Student: The target is a HicA family toxin of a type II toxin-antitoxin system from Pseudomonadota: MATYEREVKRLLVEAGWGRVRQSAGSHEQWQHPGDRSPKTITVPSKIKSRHTANNILKSAGLQKAF

The starting nanobody, numbered sequentially like the target, is: QVQLQESGGGLVQAGGSLRLSCAASGTILRLNSNGWYRQAPGKEREFVAAIILGGTLEYADSVKGRFTISRDNAKNTVYLQMNSLKPEDTAVYYCAVWEVDRETGDGELYWGQGTQVTVSS

The two are predicted to dock like this:
Amino acid sequence: MATYEREVKRLLVEAGWGRVRQSAGSHEQWQHPGDRSPKTITVPSKIKSRHTANNILKSAGLQKAF
Amino acid sequence: QVQLQESGGGLVQAGGSLRLSCAASGTILRLNSNGWYRQAPGKEREFVAAIILGGTLEYADSVKGRFTISRDNAKNTVYLQMNSLKPEDTAVYYCAVWEVDRETGDGELYWGQGTQVTVSS
């Protein structure tokens, strides 16, 4: 079953986001070095829905990709 | 090991200018996000300016038009040109580098020791 987390994470990294070093569980915390609101976004370890993927990108200030 | 060395702080009159420098070793600034934060006494550390991975420049609203971030990739050094300084700009200024592992997405934030900027009226 195709999932979106690999491509979502690639897009986040390309935009300067990084995963907080001590992330745990089924959700990861990501931060950006700039002035962001929210400062931290939560990314599921598995992303099975394009709507979830696009919502995460939107929270990061990025265009929809799916 | 990542090491960041700030310089260029000091005492300046309101309306004056300073240029801060941050020389980096153990990391390549062009391949990462890097920038400047500041902390005034009794206040939280706040964002000032950054060069984001990919080249985008970002500034806090309070410094737009007065401060300019730049980088000399050959010297692996990031700068903050501060013009039209105000007493409100008085703070310790910190250089920061945000390294992100391209394969895992893991991020690591590195800080310099800080350099004092004091703007007198």
């Amino acid at each position: 079953m195709a999932t979106y987390e690999r491509e979502v994470k690639r897009l986040l990294v390309e935009a300067g986001w990084g995963r907080v070093r001590q992330s745990a569980g089924s959700h990861e915390q990501w931060q950006h070095p700039g002035d962001r609101s929210p400062k931290t976004i939560t990314v599921p370890s598995k992303i099975k829905s394009r709507h979830t993927a696009n919502n995460i990108l939107k929270s990061a200030g990025l265009q929809k990709a799916f | 090991q990542v090491q960041l060395q700030e310089s260029g702080g000091g005492l300046v009159q309101a309306g004056g200018s300073l240029r801060l420098s941050c020389a980096a070793s153990g990391t390549i600034l062009r391949l990462n996000s890097n920038g400047w934060y500041r902390q005034a006494p009794g206040k939280e550390r706040e964002f000032v300016a950054a060069i984001i991975l990919g080249g985008t420049l970002e500034y806090a609203d309070s410094v737009k038009g007065r401060f300019t971030i730049s980088r000399d990739n050959a010297k692996n050094t990031v700068y903050l040109q501060m013009n039209s300084l105000k007493p409100e700009d008085t703070a310790v200024y910190y250089c920061a580098v945000w390294e992100v592992d391209r394969e895992t997405g893991d991020g690591e934030l590195y800080w310099g020791q800080g350099t004092q900027v004091t703007v007198s009226s």

Tutor: All structures and binding effects here are computed predictions, not measurements.

Student: Is it true that Leu53→Tyr, in the binder's CDR2, would leave binding unaffected?

Tutor: No, predicted binding rises. Leucine only grazes the target's Val13, Glu14 and Gly16, whereas tyrosine rests against Glu14 in the helix, perhaps through its longer reach. This mutant becomes the incumbent, the design that further edits build on.

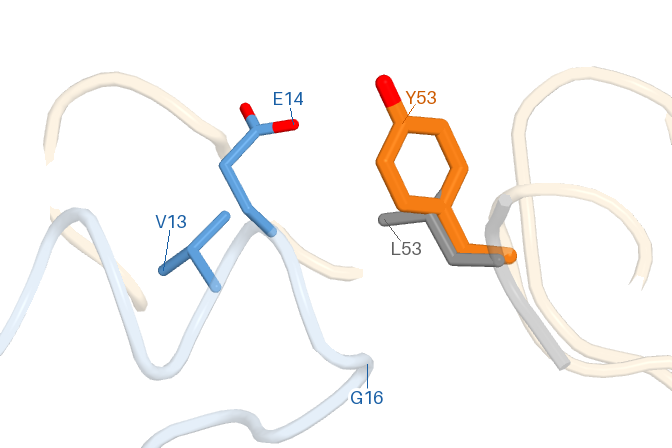
Leu53→Tyr, with the old side chain gray, the new one orange, and target Val13, Glu14 and Gly16 blue. Here and below, any dashes link polar atoms that lie close in one sampled model; the discussion ignores those that don't recur across predictions.

Student: Gain, loss or no change from Ser33→Tyr in CDR1?

Tutor: A large predicted loss. Serine sits against the target's Pro33, and with tyrosine the binder cannot be placed reliably. There may be no room for a ring so close to that loop.

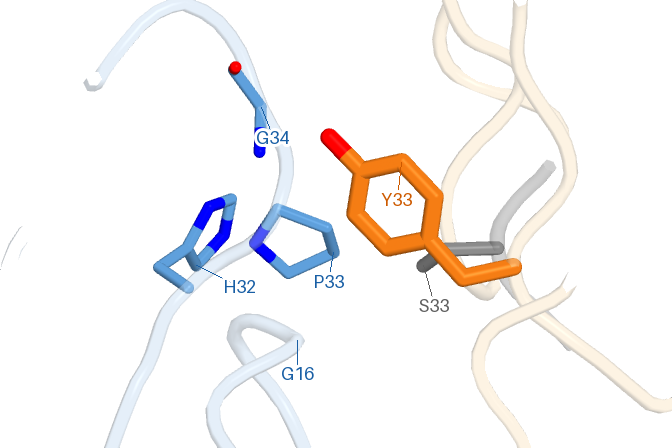
Ser33→Tyr beside target His32, Pro33 and Gly34.

Student: Does Glu58→Met in CDR2 reduce affinity for the target?

Tutor: Yes, it reduces predicted affinity. Glutamate forms a salt bridge with the target's Arg36, which neutral methionine trades for contact with Gly34, probably a poor exchange. Farther away, binder Thr104 loses its backbone hydrogen bond to target Arg19.

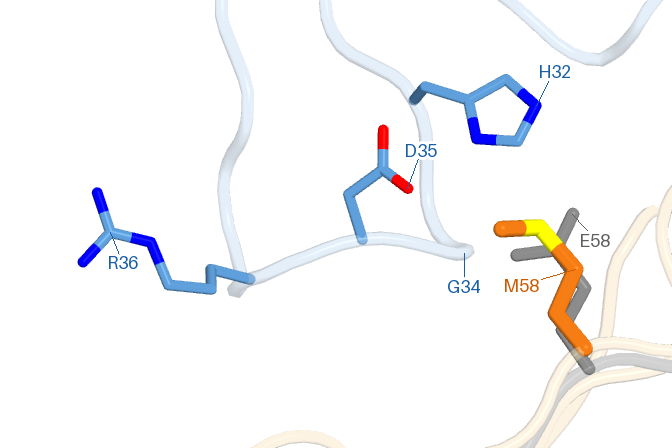
Glu58→Met with target Gly34, Asp35 and Arg36.

Student: How would Val100→Met in CDR3 change engagement with the target?

Tutor: It greatly weakens modelled engagement. Valine fits against the target's Val13 and Gly18, while methionine meets Val13 and Trp17. Binder Tyr53 also loses its contact with target Glu14, and binder Trp98 its hydrogen bond to target Gly16, suggesting that the longer chain unsettles the surrounding fit.

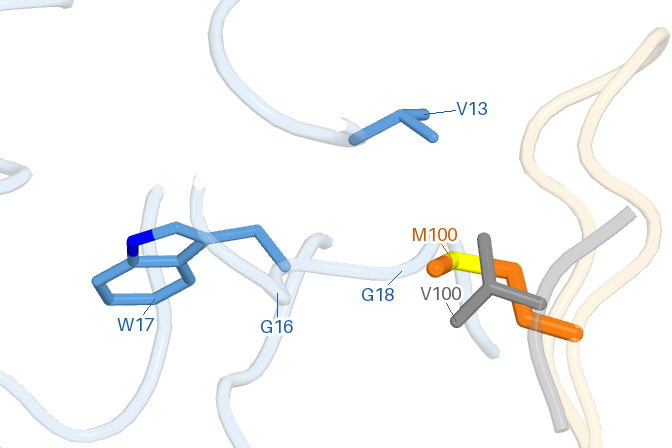
Val100→Met near target Val13, Trp17 and Gly18.

Student: How does Gly105→Arg in CDR3 compare with the incumbent?

Tutor: It probably matches it in predicted binding. The backbone hydrogen bond with target Arg19 survives, and arginine adds contact with the target's Lys9, Val13 and Trp30. Any benefit may be offset by the like charge of Lys9 and the loss of binder Thr104's bond to Arg19. Glycine stays.

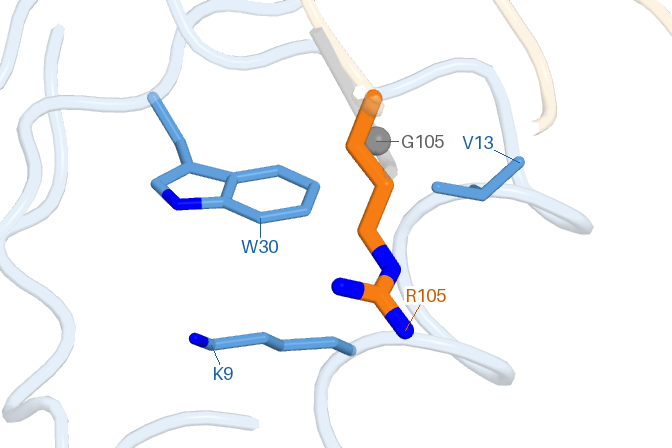
Gly105→Arg with target Lys9, Val13 and Trp30.

Student: Is it true that Trp98→Phe in CDR3 would leave binding unaffected?

Tutor: No, binding is predicted to rise. Tryptophan hydrogen-bonds to the backbone of target Gly16 and lies against Gly18, Gln31 and Pro33. Phenylalanine gives up the bond but keeps the other contacts and adds target Val20, so the smaller ring seems to sit better. Phe98 joins Tyr53 in the incumbent.

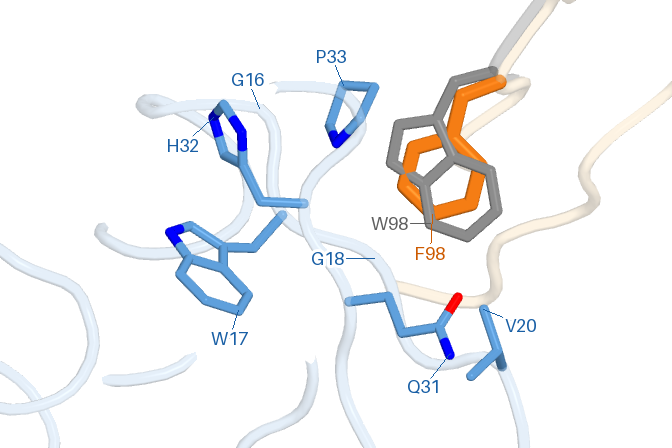
Trp98→Phe among target Gly16, Gly18, Val20, Gln31 and Pro33.

Student: Gain, loss or no change from Phe98→Leu?

Tutor: A large computed loss. Leucine retains target Pro33 but loses Gly18, Val20 and Gln31. Being hydrophobic is apparently not enough to span this patch of strands and loop as a flat ring does.

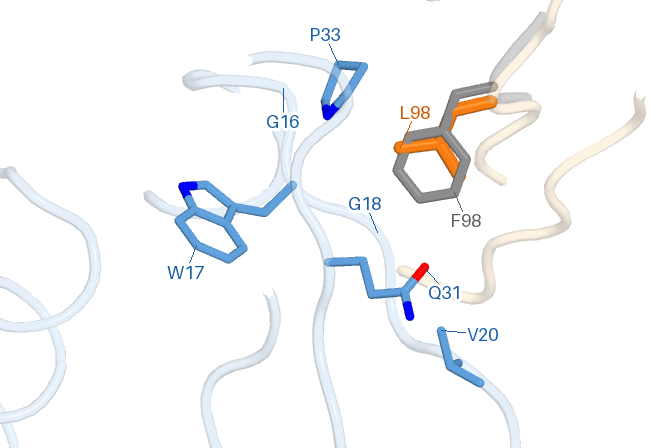
Phe98→Leu with target Gly18, Val20, Gln31 and Pro33.

Student: Does Phe98→Asp reduce affinity?

Tutor: Yes, predicted affinity falls sharply, and no dependable binding arrangement emerges. Aspartate removes the ring that covers the target's Val20 and Pro33, and would probably bury a charge with no partner to compensate.

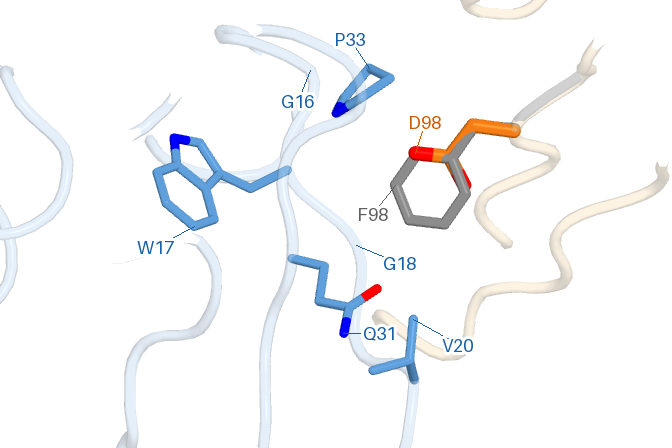
Phe98→Asp, overlaid on the incumbent's pose, with target Gly18, Val20, Gln31 and Pro33.

Student: How would Arg102→Phe in CDR3 change engagement?

Tutor: It weakens predicted engagement. Arginine leans on the target's Val13, which phenylalanine hardly reaches. A flexible chain may follow the helix surface more easily than a rigid ring.

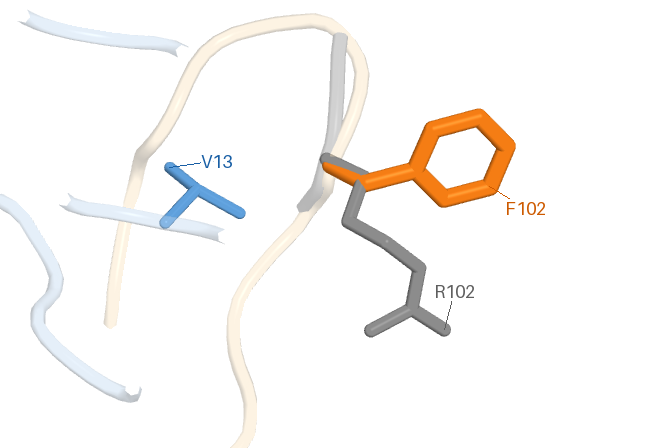
Arg102→Phe beside target Val13.

Student: Weigh Gly105→Lys against the incumbent.

Tutor: The two are expected to bind about equally. Lysine keeps glycine's backbone bond with target Arg19 and adds contact with Val13 and Trp30, to no evident benefit. The edit is not carried forward.

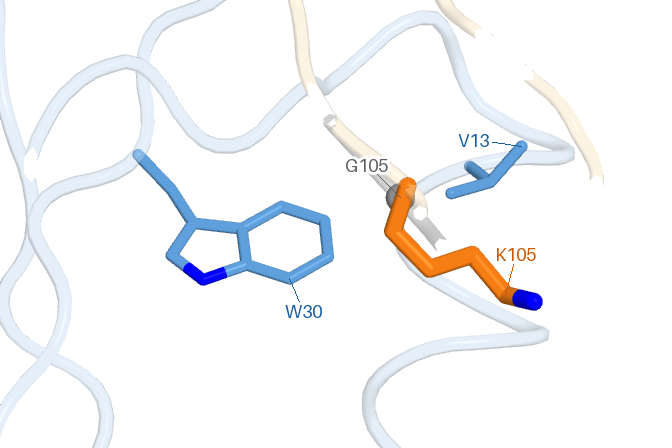
Gly105→Lys near target Val13 and Trp30.

Student: Is it true that Glu58→Tyr would leave binding unaffected?

Tutor: No, predicted binding drops steeply. In the incumbent, glutamate both pairs with the target's Arg36 and hydrogen-bonds to the backbone of Asp35. Tyrosine instead lies against target His32 and Gly34, which apparently cannot replace those polar links.

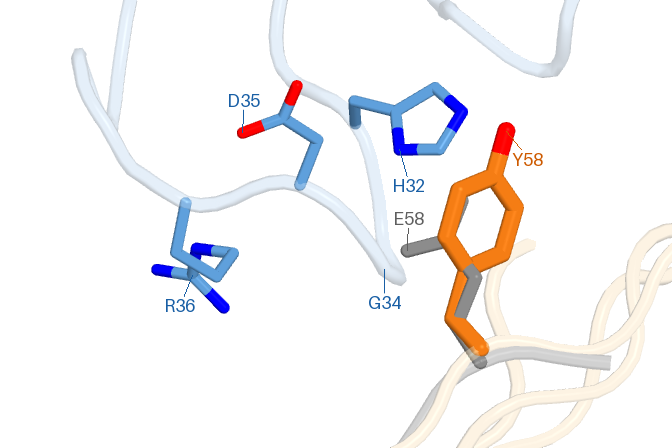
Glu58→Tyr with target His32, Gly34, Asp35 and Arg36.

Student: Gain, loss or no change from Gly105→Asn?

Tutor: Essentially no predicted change, so glycine remains. Asparagine touches the target's Val13 and Trp30 while preserving the backbone bond with Arg19. That bond needs no particular side chain, which may explain the tolerance.

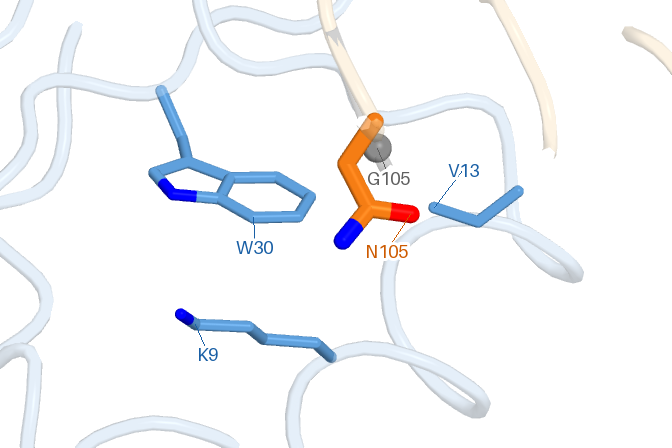
Gly105→Asn near target Lys9, Val13 and Trp30.

Student: Does Ile52→Asn in CDR2 reduce affinity?

Tutor: Yes, computed affinity is much lower. Isoleucine presses against the target's His32, but asparagine only brushes His32 and Pro33. Binder Arg102 also loses contact with target Val13. This part of the target loop seems to prefer a nonpolar partner.

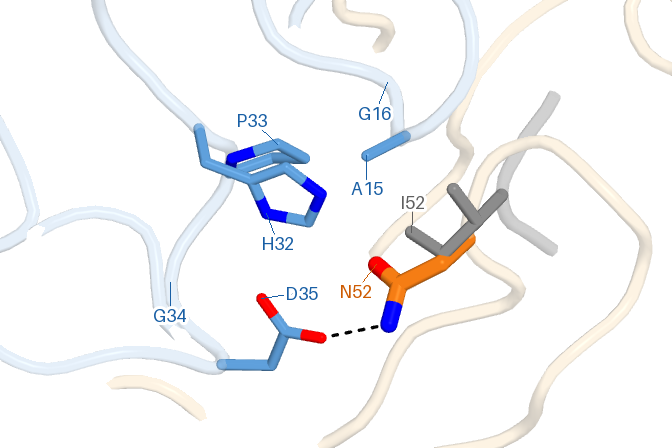
Ile52→Asn beside target His32 and Pro33.

Student: How would Ile52→Glu change engagement?

Tutor: It severely weakens modelled engagement, leaving the binder's placement uncertain. There are no trustworthy new contacts to read, but stripping water from a charge where isoleucine meets target His32 is plausibly costly.

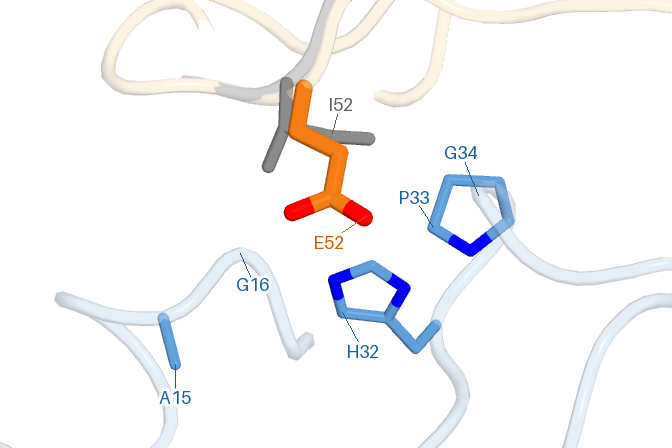
Ile52→Glu with target His32, Pro33 and Gly34.

Student: Evaluate Gly105→Ala against the incumbent.

Tutor: Predicted binding is probably a match, and the incumbent stands. The added methyl group touches target Trp30, and the backbone bond with Arg19 persists. Small or long, neutral or positive, the side chains tried here make little difference.

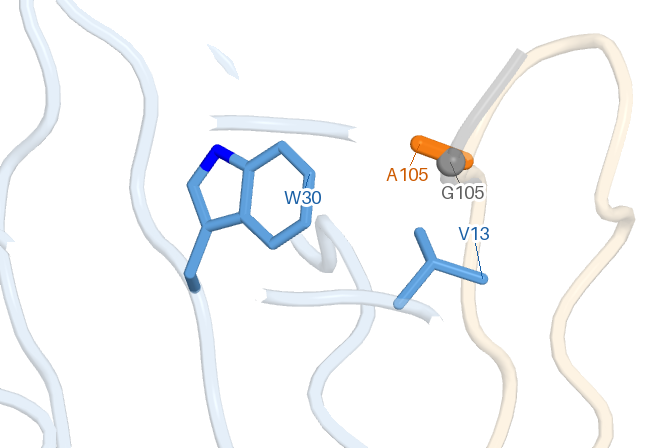
Gly105→Ala near target Val13 and Trp30.

Student: Is it true that Glu58→Lys would leave binding unaffected?

Tutor: No, a large drop is predicted. The links to target Asp35 and Arg36 disappear, and lysine finds no lasting contact. Reversing the charge likely turns attraction to Arg36 into repulsion.

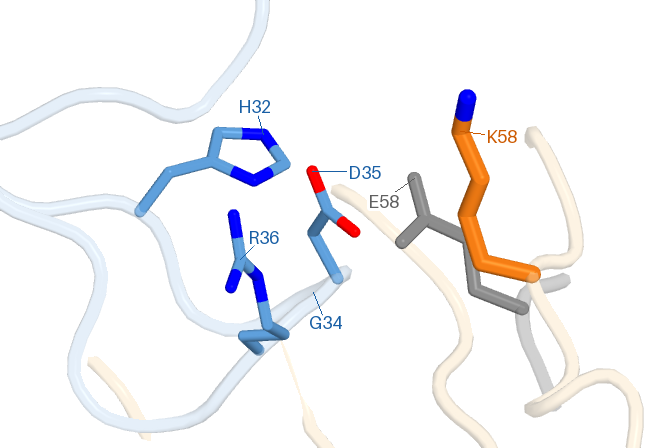
Glu58→Lys with target Asp35 and Arg36.

Student: Gain, loss or no change from Phe98→Ile?

Tutor: A large predicted loss. Phenylalanine covers the target's Gly18, Val20, Gln31 and Pro33, while the isoleucine mutant settles into no convincing position. Taken with the leucine and aspartate mutants, this suggests that the site calls for an aromatic ring.

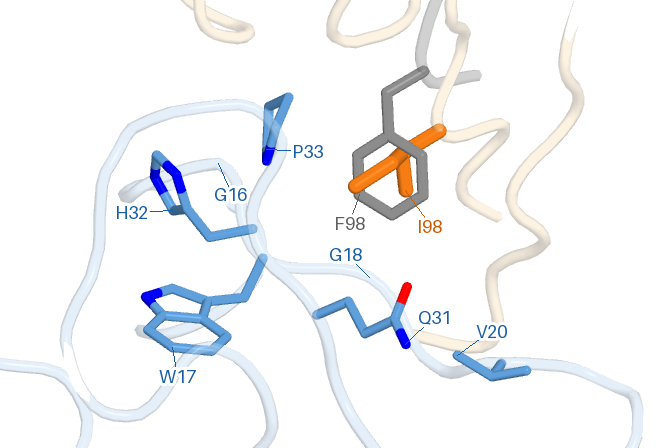
Phe98→Ile with target Gly18, Val20, Gln31 and Pro33.

Student: Does Leu109→Trp in CDR3 reduce affinity?

Tutor: No, it raises predicted affinity. Leucine has no consistent contact with the target, while tryptophan hydrogen-bonds to its Gln31 and rests on its Pro33. The indole offers both a hydrogen-bond donor and a broad face, which probably suits these neighbors. Trp109 enters the incumbent.

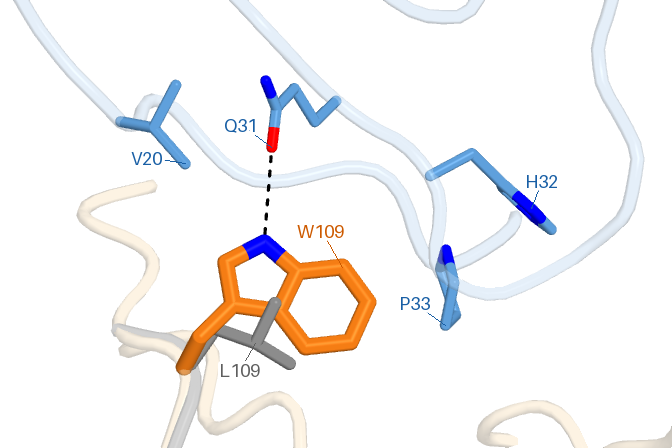
Leu109→Trp with target Val20, Gln31, His32 and Pro33.

Student: How would the reversion Tyr53→Leu change engagement?

Tutor: It leaves modelled engagement about the same, so tyrosine stays. The firm contact with target Glu14 gives way to glancing ones with Val13, Glu14 and Gly16. Tyrosine's earlier advantage may matter less once the binder has Phe98 and Trp109, but the contacts do not explain why.

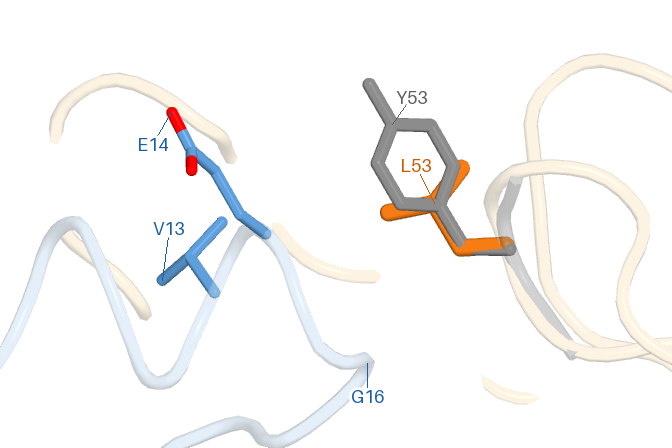
Tyr53→Leu beside target Val13, Glu14 and Gly16.

Student: Which design comes out best overall?

Tutor: The one carrying Leu53→Tyr, Trp98→Phe and Leu109→Trp. It is predicted to bind far better than the starting nanobody, and its interface is modelled with confidence. Its sequence is: QVQLQESGGGLVQAGGSLRLSCAASGTILRLNSNGWYRQAPGKEREFVAAIIYGGTLEYADSVKGRFTISRDNAKNTVYLQMNSLKPEDTAVYYCAVFEVDRETGDGEWYWGQGTQVTVSS

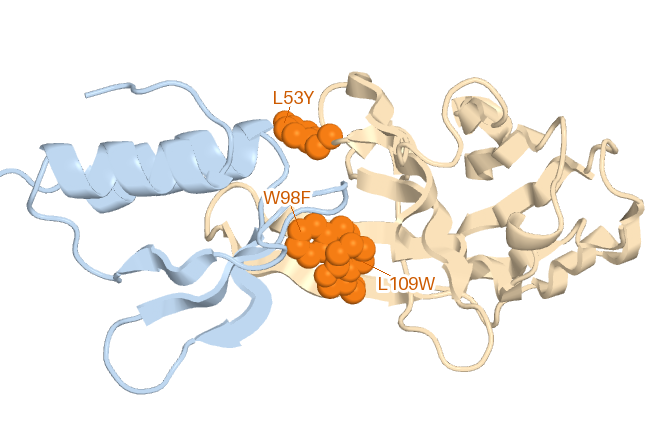
The whole final complex, with the target pale blue, the binder pale orange, and the side chains from Leu53→Tyr, Trp98→Phe and Leu109→Trp as orange spheres.

Student: So what does this target want from a binder?

Tutor: The predictions favor surrounding the target's loop from His32 to Arg36 and covering the strands beside it. That means an aromatic ring at binder position 98, phenylalanine ahead of tryptophan, and a tryptophan at 109 to reach target Gln31 and Pro33. They also favor nonpolar Ile52 against target His32, and acidic Glu58 opposite target Arg36. The binder's framework residues Tyr37 and Phe47 meet the same loop, though no mutant tests them.

Along the target's helix, the predictions prefer the binder's compact Val100 and flexible Arg102, while Tyr53 appears dispensable in the final design. Binder residues 104 to 107 hold target Arg19 through backbone hydrogen bonds and a salt bridge from Asp106, and position 105 tolerates every side chain tried without gaining from any.

The choices to avoid in the binder, by these predictions, are a bulky ring at 33, a longer chain at 100, phenylalanine at 102, a polar or charged residue at 52, and anything that removes the negative charge at 58 or the ring at 98.